Substitutions in a minibinder against a DUF3791 domain-containing protein

Target, a DUF3791 domain-containing protein from Bacillota (possibly just one domain of it): MHMKQMNRTNPVIMDYYDRKVIEMIMDKYGIPEFEAIDRFLSSQTHEWLEDRECGMYYFNEMAIFEMWEVEMITGDARNAPCLREDAE

Starting binder, 76 residues: SKKLAKKKLEKAWSDFKKVVDKVIKKHGESDEVEENYEDAKGYYEFNKGKGSESYFNTGANIIKALADYLIDKYLN

The two are predicted to dock like this:
Amino acid sequence: MHMKQMNRTNPVIMDYYDRKVIEMIMDKYGIPEFEAIDRFLSSQTHEWLEDRECGMYYFNEMAIFEMWEVEMITGDARNAPCLREDAE
Amino acid sequence: SKKLAKKKLEKAWSDFKKVVDKVIKKHGESDEVEENYEDAKGYYEFNKGKGSESYFNTGANIIKALADYLIDKYLN
Repeated sequence: MHMKQMNRTNPVIMDYYDRKVIEMIMDKYGIPEFEAIDRFLSSQTHEWLEDRECGMYYFNEMAIFEMWEVEMITGDARNAPCLREDAE
Repeated sequence: SKKLAKKKLEKAWSDFKKVVDKVIKKHGESDEVEENYEDAKGYYEFNKGKGSESYFNTGANIIKALADYLIDKYLN
């Protein structure tokens, strides 16, 4: 990860989202923790969340989880309803 | 409840500002403290503006995590 210190979401904030979203993945889909971690941390949703320029770090964890779910289903998190509502 | 979550957000923001004041008094201003202040302020304003229980809770929890980080690093 190059240039992460200048353009990256605050690590304290990332830890919050990682924990909450991974918990929701495990709770909803019943997969082991290491798999939930791998799927979320490698996702495009996570990459956008870490990119401070995207501004996604202000969304609540439910919205981030919804974006991740839409990405898993469609291949593109931009179709998530929370993004369409917030684009206005 | 939504009213309780909003109180939690306001308390977290108030407590965070006190933590920043203490850190600045003890160590002076720094880029890290300024960045954490701007992050917490952004979370406070954004989540307060959304006005739903889940956003109030997210803002409160993140602002508290930022305060706890500063306390652990600078005041403990």

The site on the target included helical residues V12, I13, Y16, Y17, R52, Y57, Y58 and E61, along with loop residues N10, F59 and N60. The binder lay across it with helices 2 and 3. Every structure and binding outcome here was computed, and nothing was measured. Each step was made on the baseline, meaning the best design up to that point, and substitutions always refer to the binder.

1. F16Q/N61A. F16, in helix 1, had no steady contact with the target, while N61, in helix 3, packed against target Y16. The pair yielded a binder predicted to be about equivalent to the starting design, which remained the baseline. Q16 stayed off the interface and A61 still met Y16. Hydrogen bonds from binder N36 to target N10 and from binder Y43 to target Y17 disappeared at no evident net cost, though effects within the pair could have offset each other.

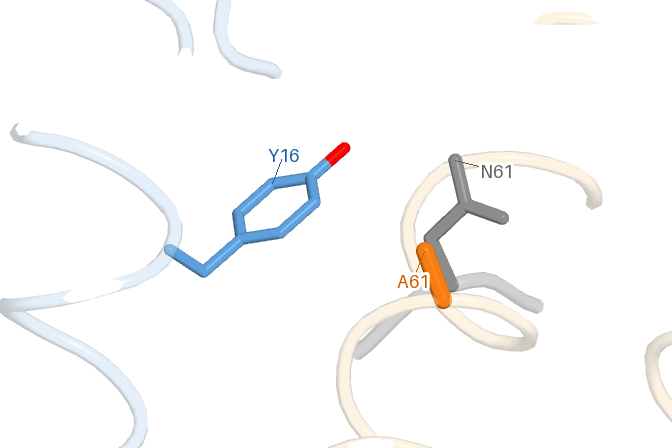
N61A beside target Y16, with the old side chain in gray, the new one in orange and target residues in blue. In every panel, a dashed line is a polar contact in that particular model; the text counts only contacts that most of the models share.

2. D39Y. D39, in helix 2, hydrogen-bonded to target N10, packed on I13 and formed a salt bridge with R52. Predicted binding after D39Y was weaker, and the substitution was dropped. The complex could not be modelled with confidence, so there were no new contacts to read. Tyrosine removes the negative charge facing R52 and needs much more room, and either could have hurt.

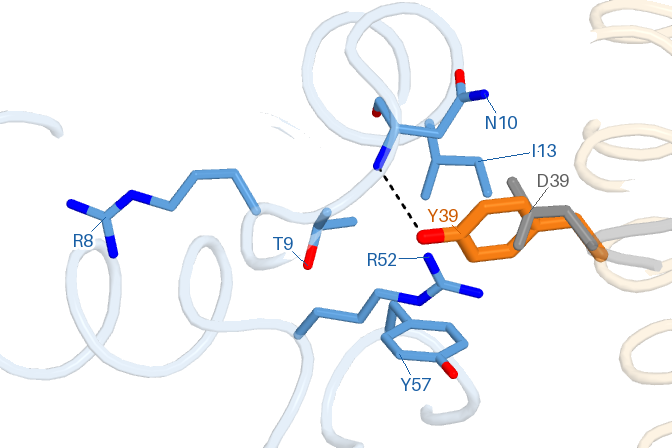
D39Y with target N10, I13, R52 and their neighbors.

3. T58W. T58, in helix 3, rested on target N60 and hydrogen-bonded to E61. Relative to the baseline, T58W made the modelled interaction weaker, so threonine stayed. No reliable binding arrangement emerged. A bulky indole was plausibly a poor replacement for a small hydroxyl-bearing side chain next to these polar residues.

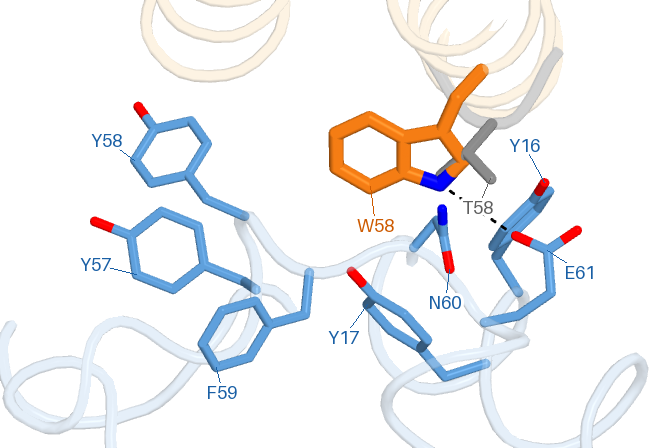
T58W among target residues including Y16, Y17, N60 and E61.

4. Y43W/N61V. Y43, in helix 2, packed on target I13, Y57 and Y58, and hydrogen-bonded to Y17 and the backbone of Y57. Binder N61 lay against target Y16. Together the substitutions yielded a much looser predicted binder and were discarded. The binder's placement became uncertain. Tryptophan may have crowded the target's tyrosines, and beta-branched valine may have sat badly in helix 3, but the pair did not separate these explanations.

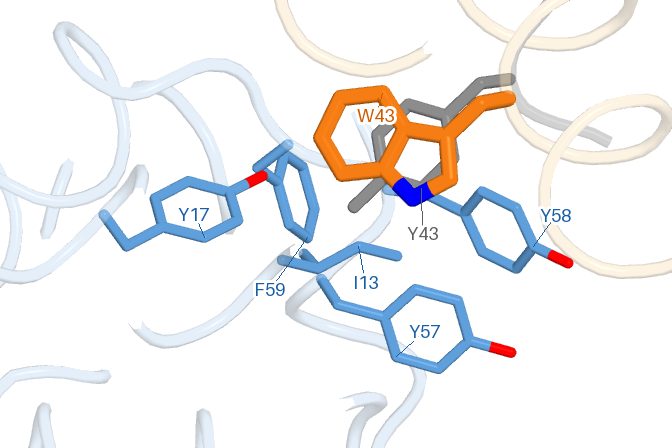
Y43W with target I13, Y17, Y57, Y58 and F59.

5. K50R/I62T. K50, in helix 2, had no consistent target partner, and I62, in helix 3, packed on target I13, Y16 and Y17. Computed binding afterwards was about the same, and the baseline stood. R50 only grazed target Y58, while T62 kept I13 and Y16 but no longer reached Y17. Binder L66 picked up target I13 as binder D39 lost it, and Y43 gave up its hydrogen bonds. Threonine is branched like isoleucine, which may have let it preserve enough of the packing.

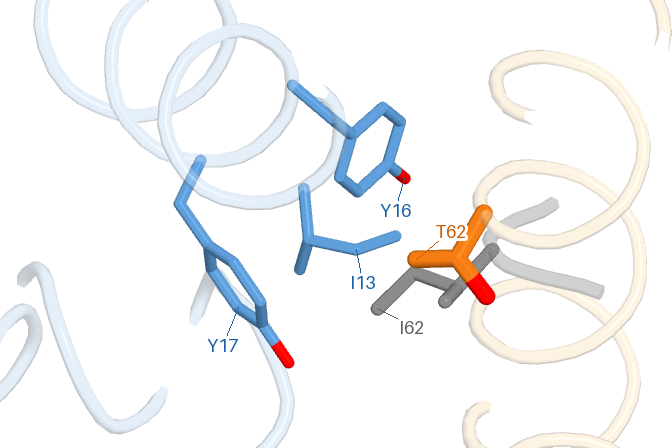
I62T facing target I13, Y16 and Y17.

6. Y43I. This replaced the helix 2 tyrosine that packed on target I13, Y57 and Y58 and hydrogen-bonded to Y17 and the Y57 backbone. Relative to the baseline, Y43I made the predicted interaction stronger, and it became the new baseline. I43 kept the same packing partners without any hydrogen bonding. The position therefore seemed to reward a compact hydrophobic fit more than polar contacts, a reading consistent with the poor showing of the pair containing tryptophan in step 4.

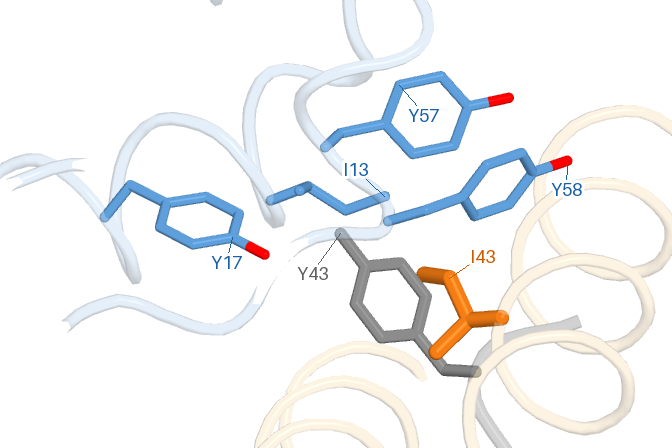
Y43I with target I13, Y17, Y57 and Y58.

7. E34D. E34 sat in helix 2 without a lasting target contact. Shortening it yielded a binder computed to be on a par with the baseline, and the change was not kept. D34 did not engage the target either, as one might expect from a swap that preserved charge outside the contact surface.

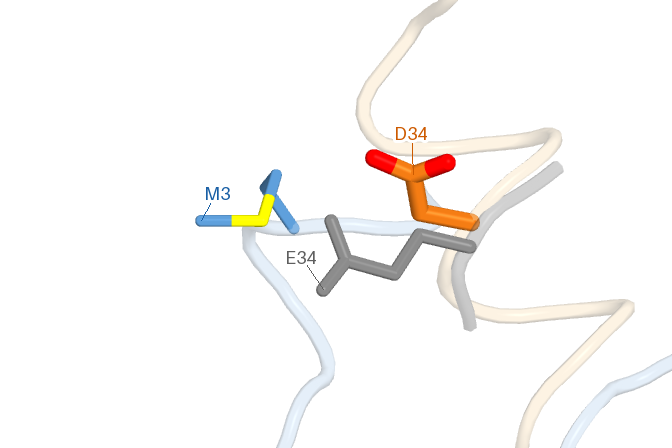
E34D with target M3.

8. T58Y/L66W. In helix 3, T58 touched target N60 and hydrogen-bonded to E61, and L66 packed on target V12. Binding after the pair was predicted to be weaker, and neither was retained. The binder's new Y58 packed on target Y16, Y17, F59 and N60 and hydrogen-bonded to Y17 and the Y57 backbone, but no longer to E61. W66 spread over target N10, V12 and I13, and binder E35 gained a salt bridge with target R52. Meanwhile, binder D39 lost its hydrogen bond to N10, I62 its packing on Y17, and K50 a salt bridge that it had made with target D86 in the baseline. The large rings may have won their contacts by disturbing the surrounding fit, though neither could be blamed alone.

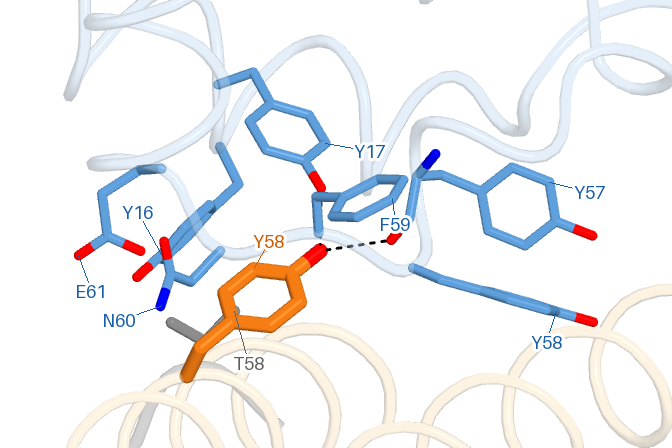
T58Y with target Y16, Y17 and the stretch from Y57 to E61.

9. N36R. N36, in helix 2, hydrogen-bonded to target N10. Compared with the baseline, N36R weakened the modelled interaction and was set aside. R36 merely packed against N10, and the neighboring binder D39 also lost its hydrogen bond to that residue. A long, positively charged side chain probably disrupted the polar arrangement around N10 as a whole.

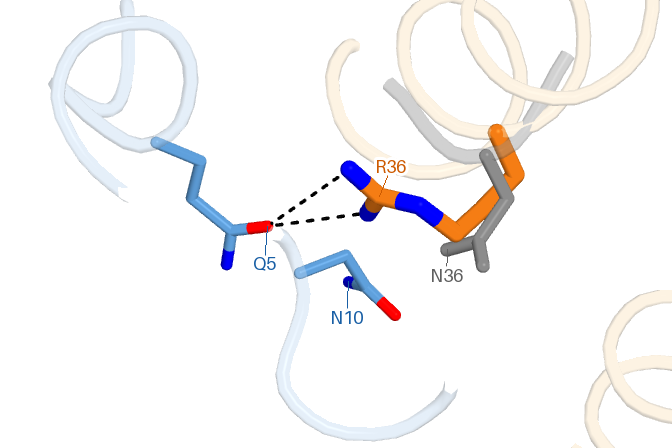
N36R near target Q5 and N10.

10. D39Q. D39 was the helix 2 aspartate that contacted target N10 and I13 and paired with R52. Glutamine here yielded a looser predicted binder, so aspartate stayed. Q39 still hydrogen-bonded to N10, but it left I13 and only packed on R52. Binder E35 took up packing and a salt bridge with R52, without making up the difference. Taken with D39Y, this suggested that a short acidic side chain was needed at this particular position.

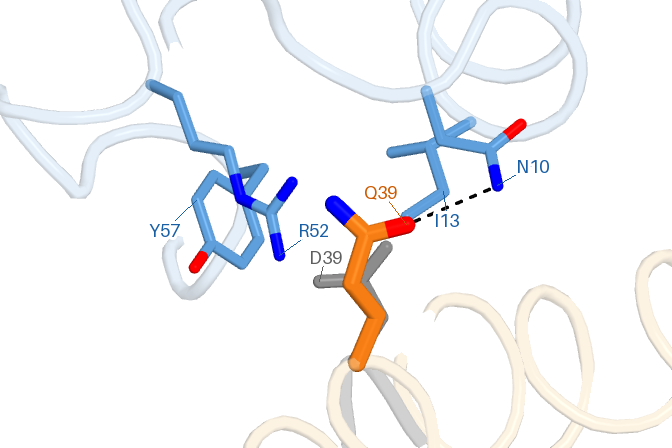
D39Q with target N10, I13, R52 and Y57.

11. S52A/I62M. Binder S52, in a loop, had no regular target contact, and I62 lay on target I13, Y16 and Y17. Modelled binding after the pair was weaker, and the baseline was unchanged. A52 remained clear of the target and M62 kept isoleucine's partners. However, binder S54 lost its hydrogen bond to target N60, and binder Y55 came off F59. Either the loop change or the longer, unbranched methionine could have shifted the start of helix 3.

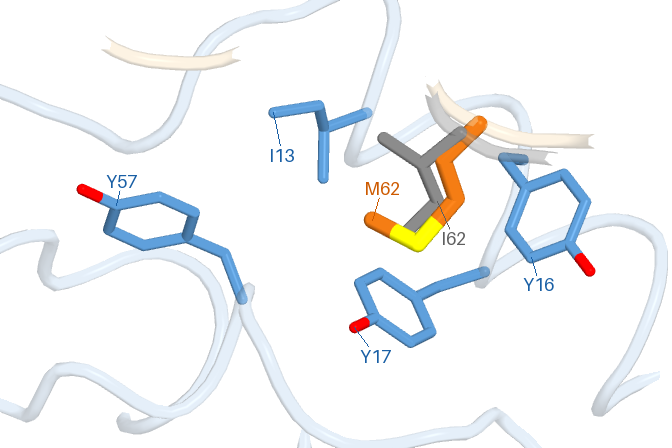
I62M with target I13, Y16, Y17 and Y57.

12. Y55Q/L66W. In helix 3, Y55 packed on target F59 and N60, and L66 on V12. Relative to the baseline, the pair made the predicted interaction far weaker and was rejected. The model gave no trustworthy placement for the binder. Since W66 had allowed a defined complex in step 8, suspicion fell on the loss of the aromatic ring against F59, although Y55Q was never tried alone.

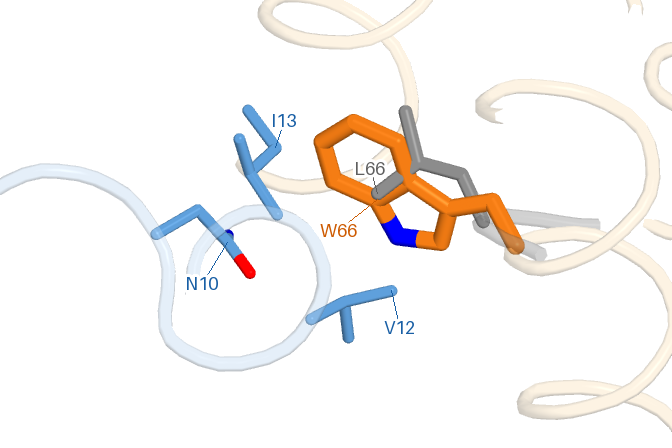
L66W with target N10, V12 and I13.

13. G51D. G51 sat in the loop between helices 2 and 3 and made no steady target contact. The substitution yielded a tighter predicted binder and joined Y43I in the baseline. D51 did not settle against the target either, so contacts did not explain the gain. An effect on loop conformation or overall charge was possible.

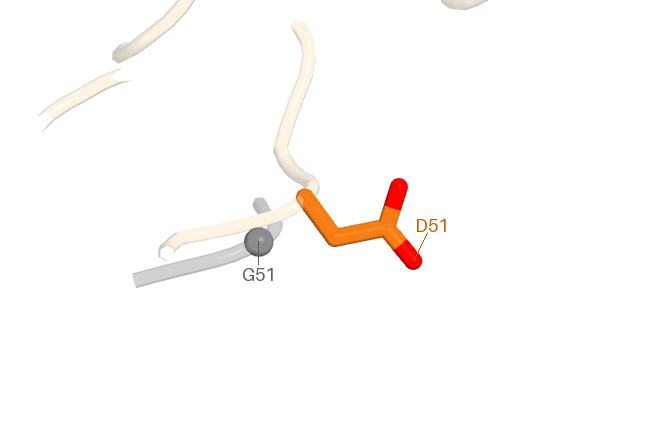
G51D, with no target residue close enough to be drawn.

14. N36Q. N36 was the helix 2 amide hydrogen-bonded to target N10. Predicted binding after N36Q was essentially the same, and asparagine was retained. Q36 made the same hydrogen bond. Set beside N36R, this suggested that a little extra length was acceptable as long as the side chain remained a neutral amide.

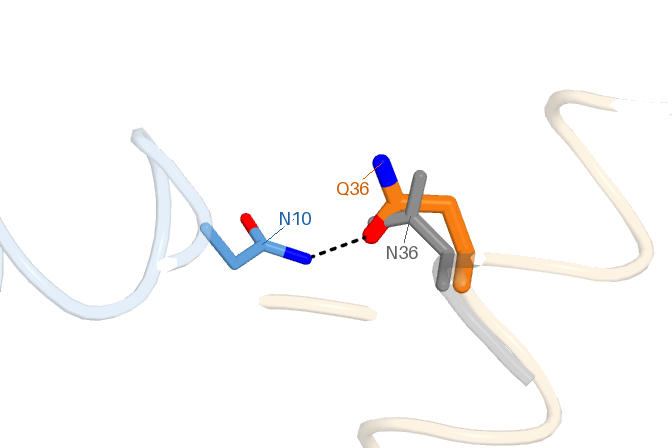
N36Q beside target N10.

15. N61A. N61, in helix 3, packed against target Y16. Relative to the baseline, N61A by itself made the computed interaction weaker, and it was not adopted. A61 still touched Y16, while binder F46 lost a contact that it had with target F59 in the baseline. Alanine may have covered the Y16 ring less well. The neutral result in step 1 came with F16Q and on an earlier baseline, so the cost may have depended on context.

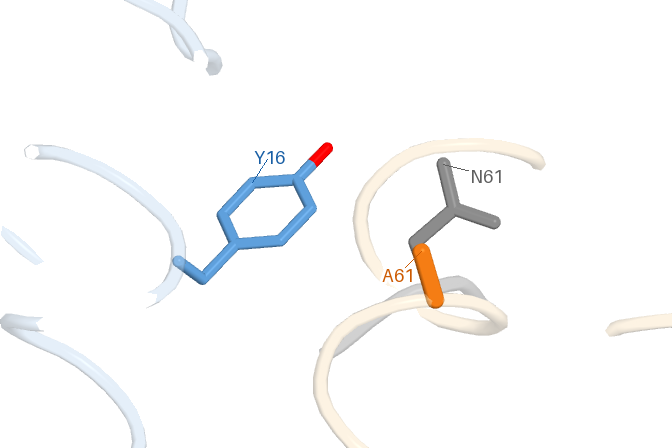
N61A beside target Y16.

16. E32D/N47S. In helix 2, E32 had no persistent target contact and N47 just brushed target Y58 and F59. The pair yielded a binder predicted to be tighter, and both substitutions were kept. Neither D32 nor S47 held a steady contact, and binder F46 lost its packing on target F59. The contacts offered no clear reason for the gain, and neither substitution could be credited alone. The F46 contact had also gone in step 15, so its loss was a poor guide to outcome.

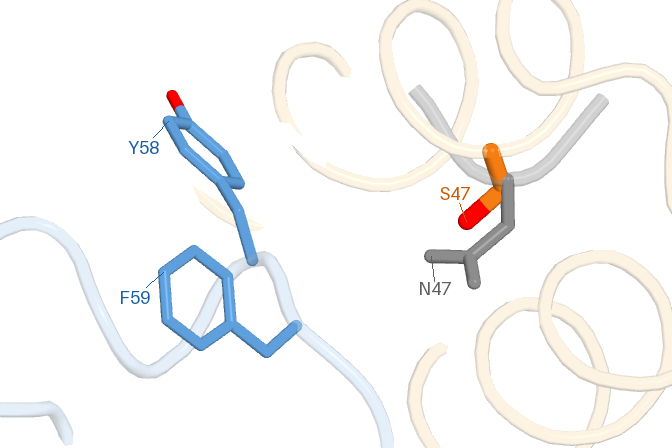
N47S near target Y58 and F59.

The best design overall carried E32D/Y43I/N47S/G51D: SKKLAKKKLEKAWSDFKKVVDKVIKKHGESDDVEENYEDAKGIYEFSKGKDSESYFNTGANIIKALADYLIDKYLN

Its predicted binding was far stronger than that of the starting design, and its interface was modelled with confidence. It kept most of the original contacts, with binder D31 also packing on target H2.

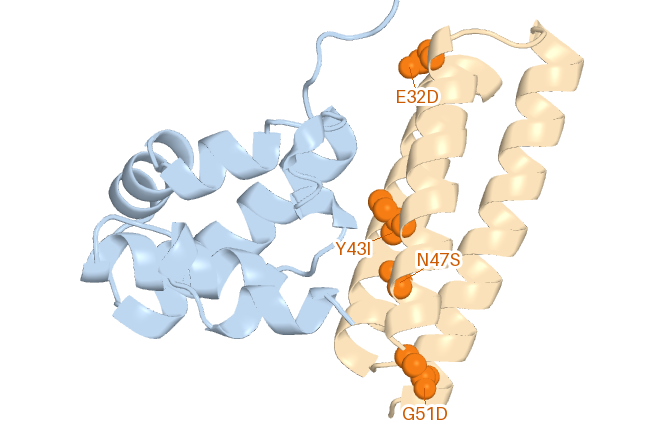
The whole final complex, with the target in pale blue, the binder in pale orange and side chains that differ from the start as orange spheres.

For this target, the predictions favored a compact hydrophobic side chain at binder position 43, against target I13, Y57 and Y58, and isoleucine at 62, against I13, Y16 and Y17, where threonine was tolerated within a pair. Binder F46 on target Y58, and L66 and Y69 on V12, completed the nonpolar surface, though F46 and Y69 were never varied. On the polar side, they favored aspartate at 39 for target R52 and N10, and a neutral amide at 36 for N10. Along helix 3, they supported keeping a small hydroxyl-bearing residue at 58 for target N60 and E61, asparagine at 61 against Y16 and, less certainly, an aromatic ring at 55 against F59. D51 and the D32/S47 pair were also favored, without steady target contacts of their own. The things to avoid were losing the acid at 39, putting arginine at 36 and adding large aromatics at the interface: every design that introduced tyrosine or tryptophan at 39, 43, 58 or 66 was predicted to bind more weakly, even when the rings made new contacts.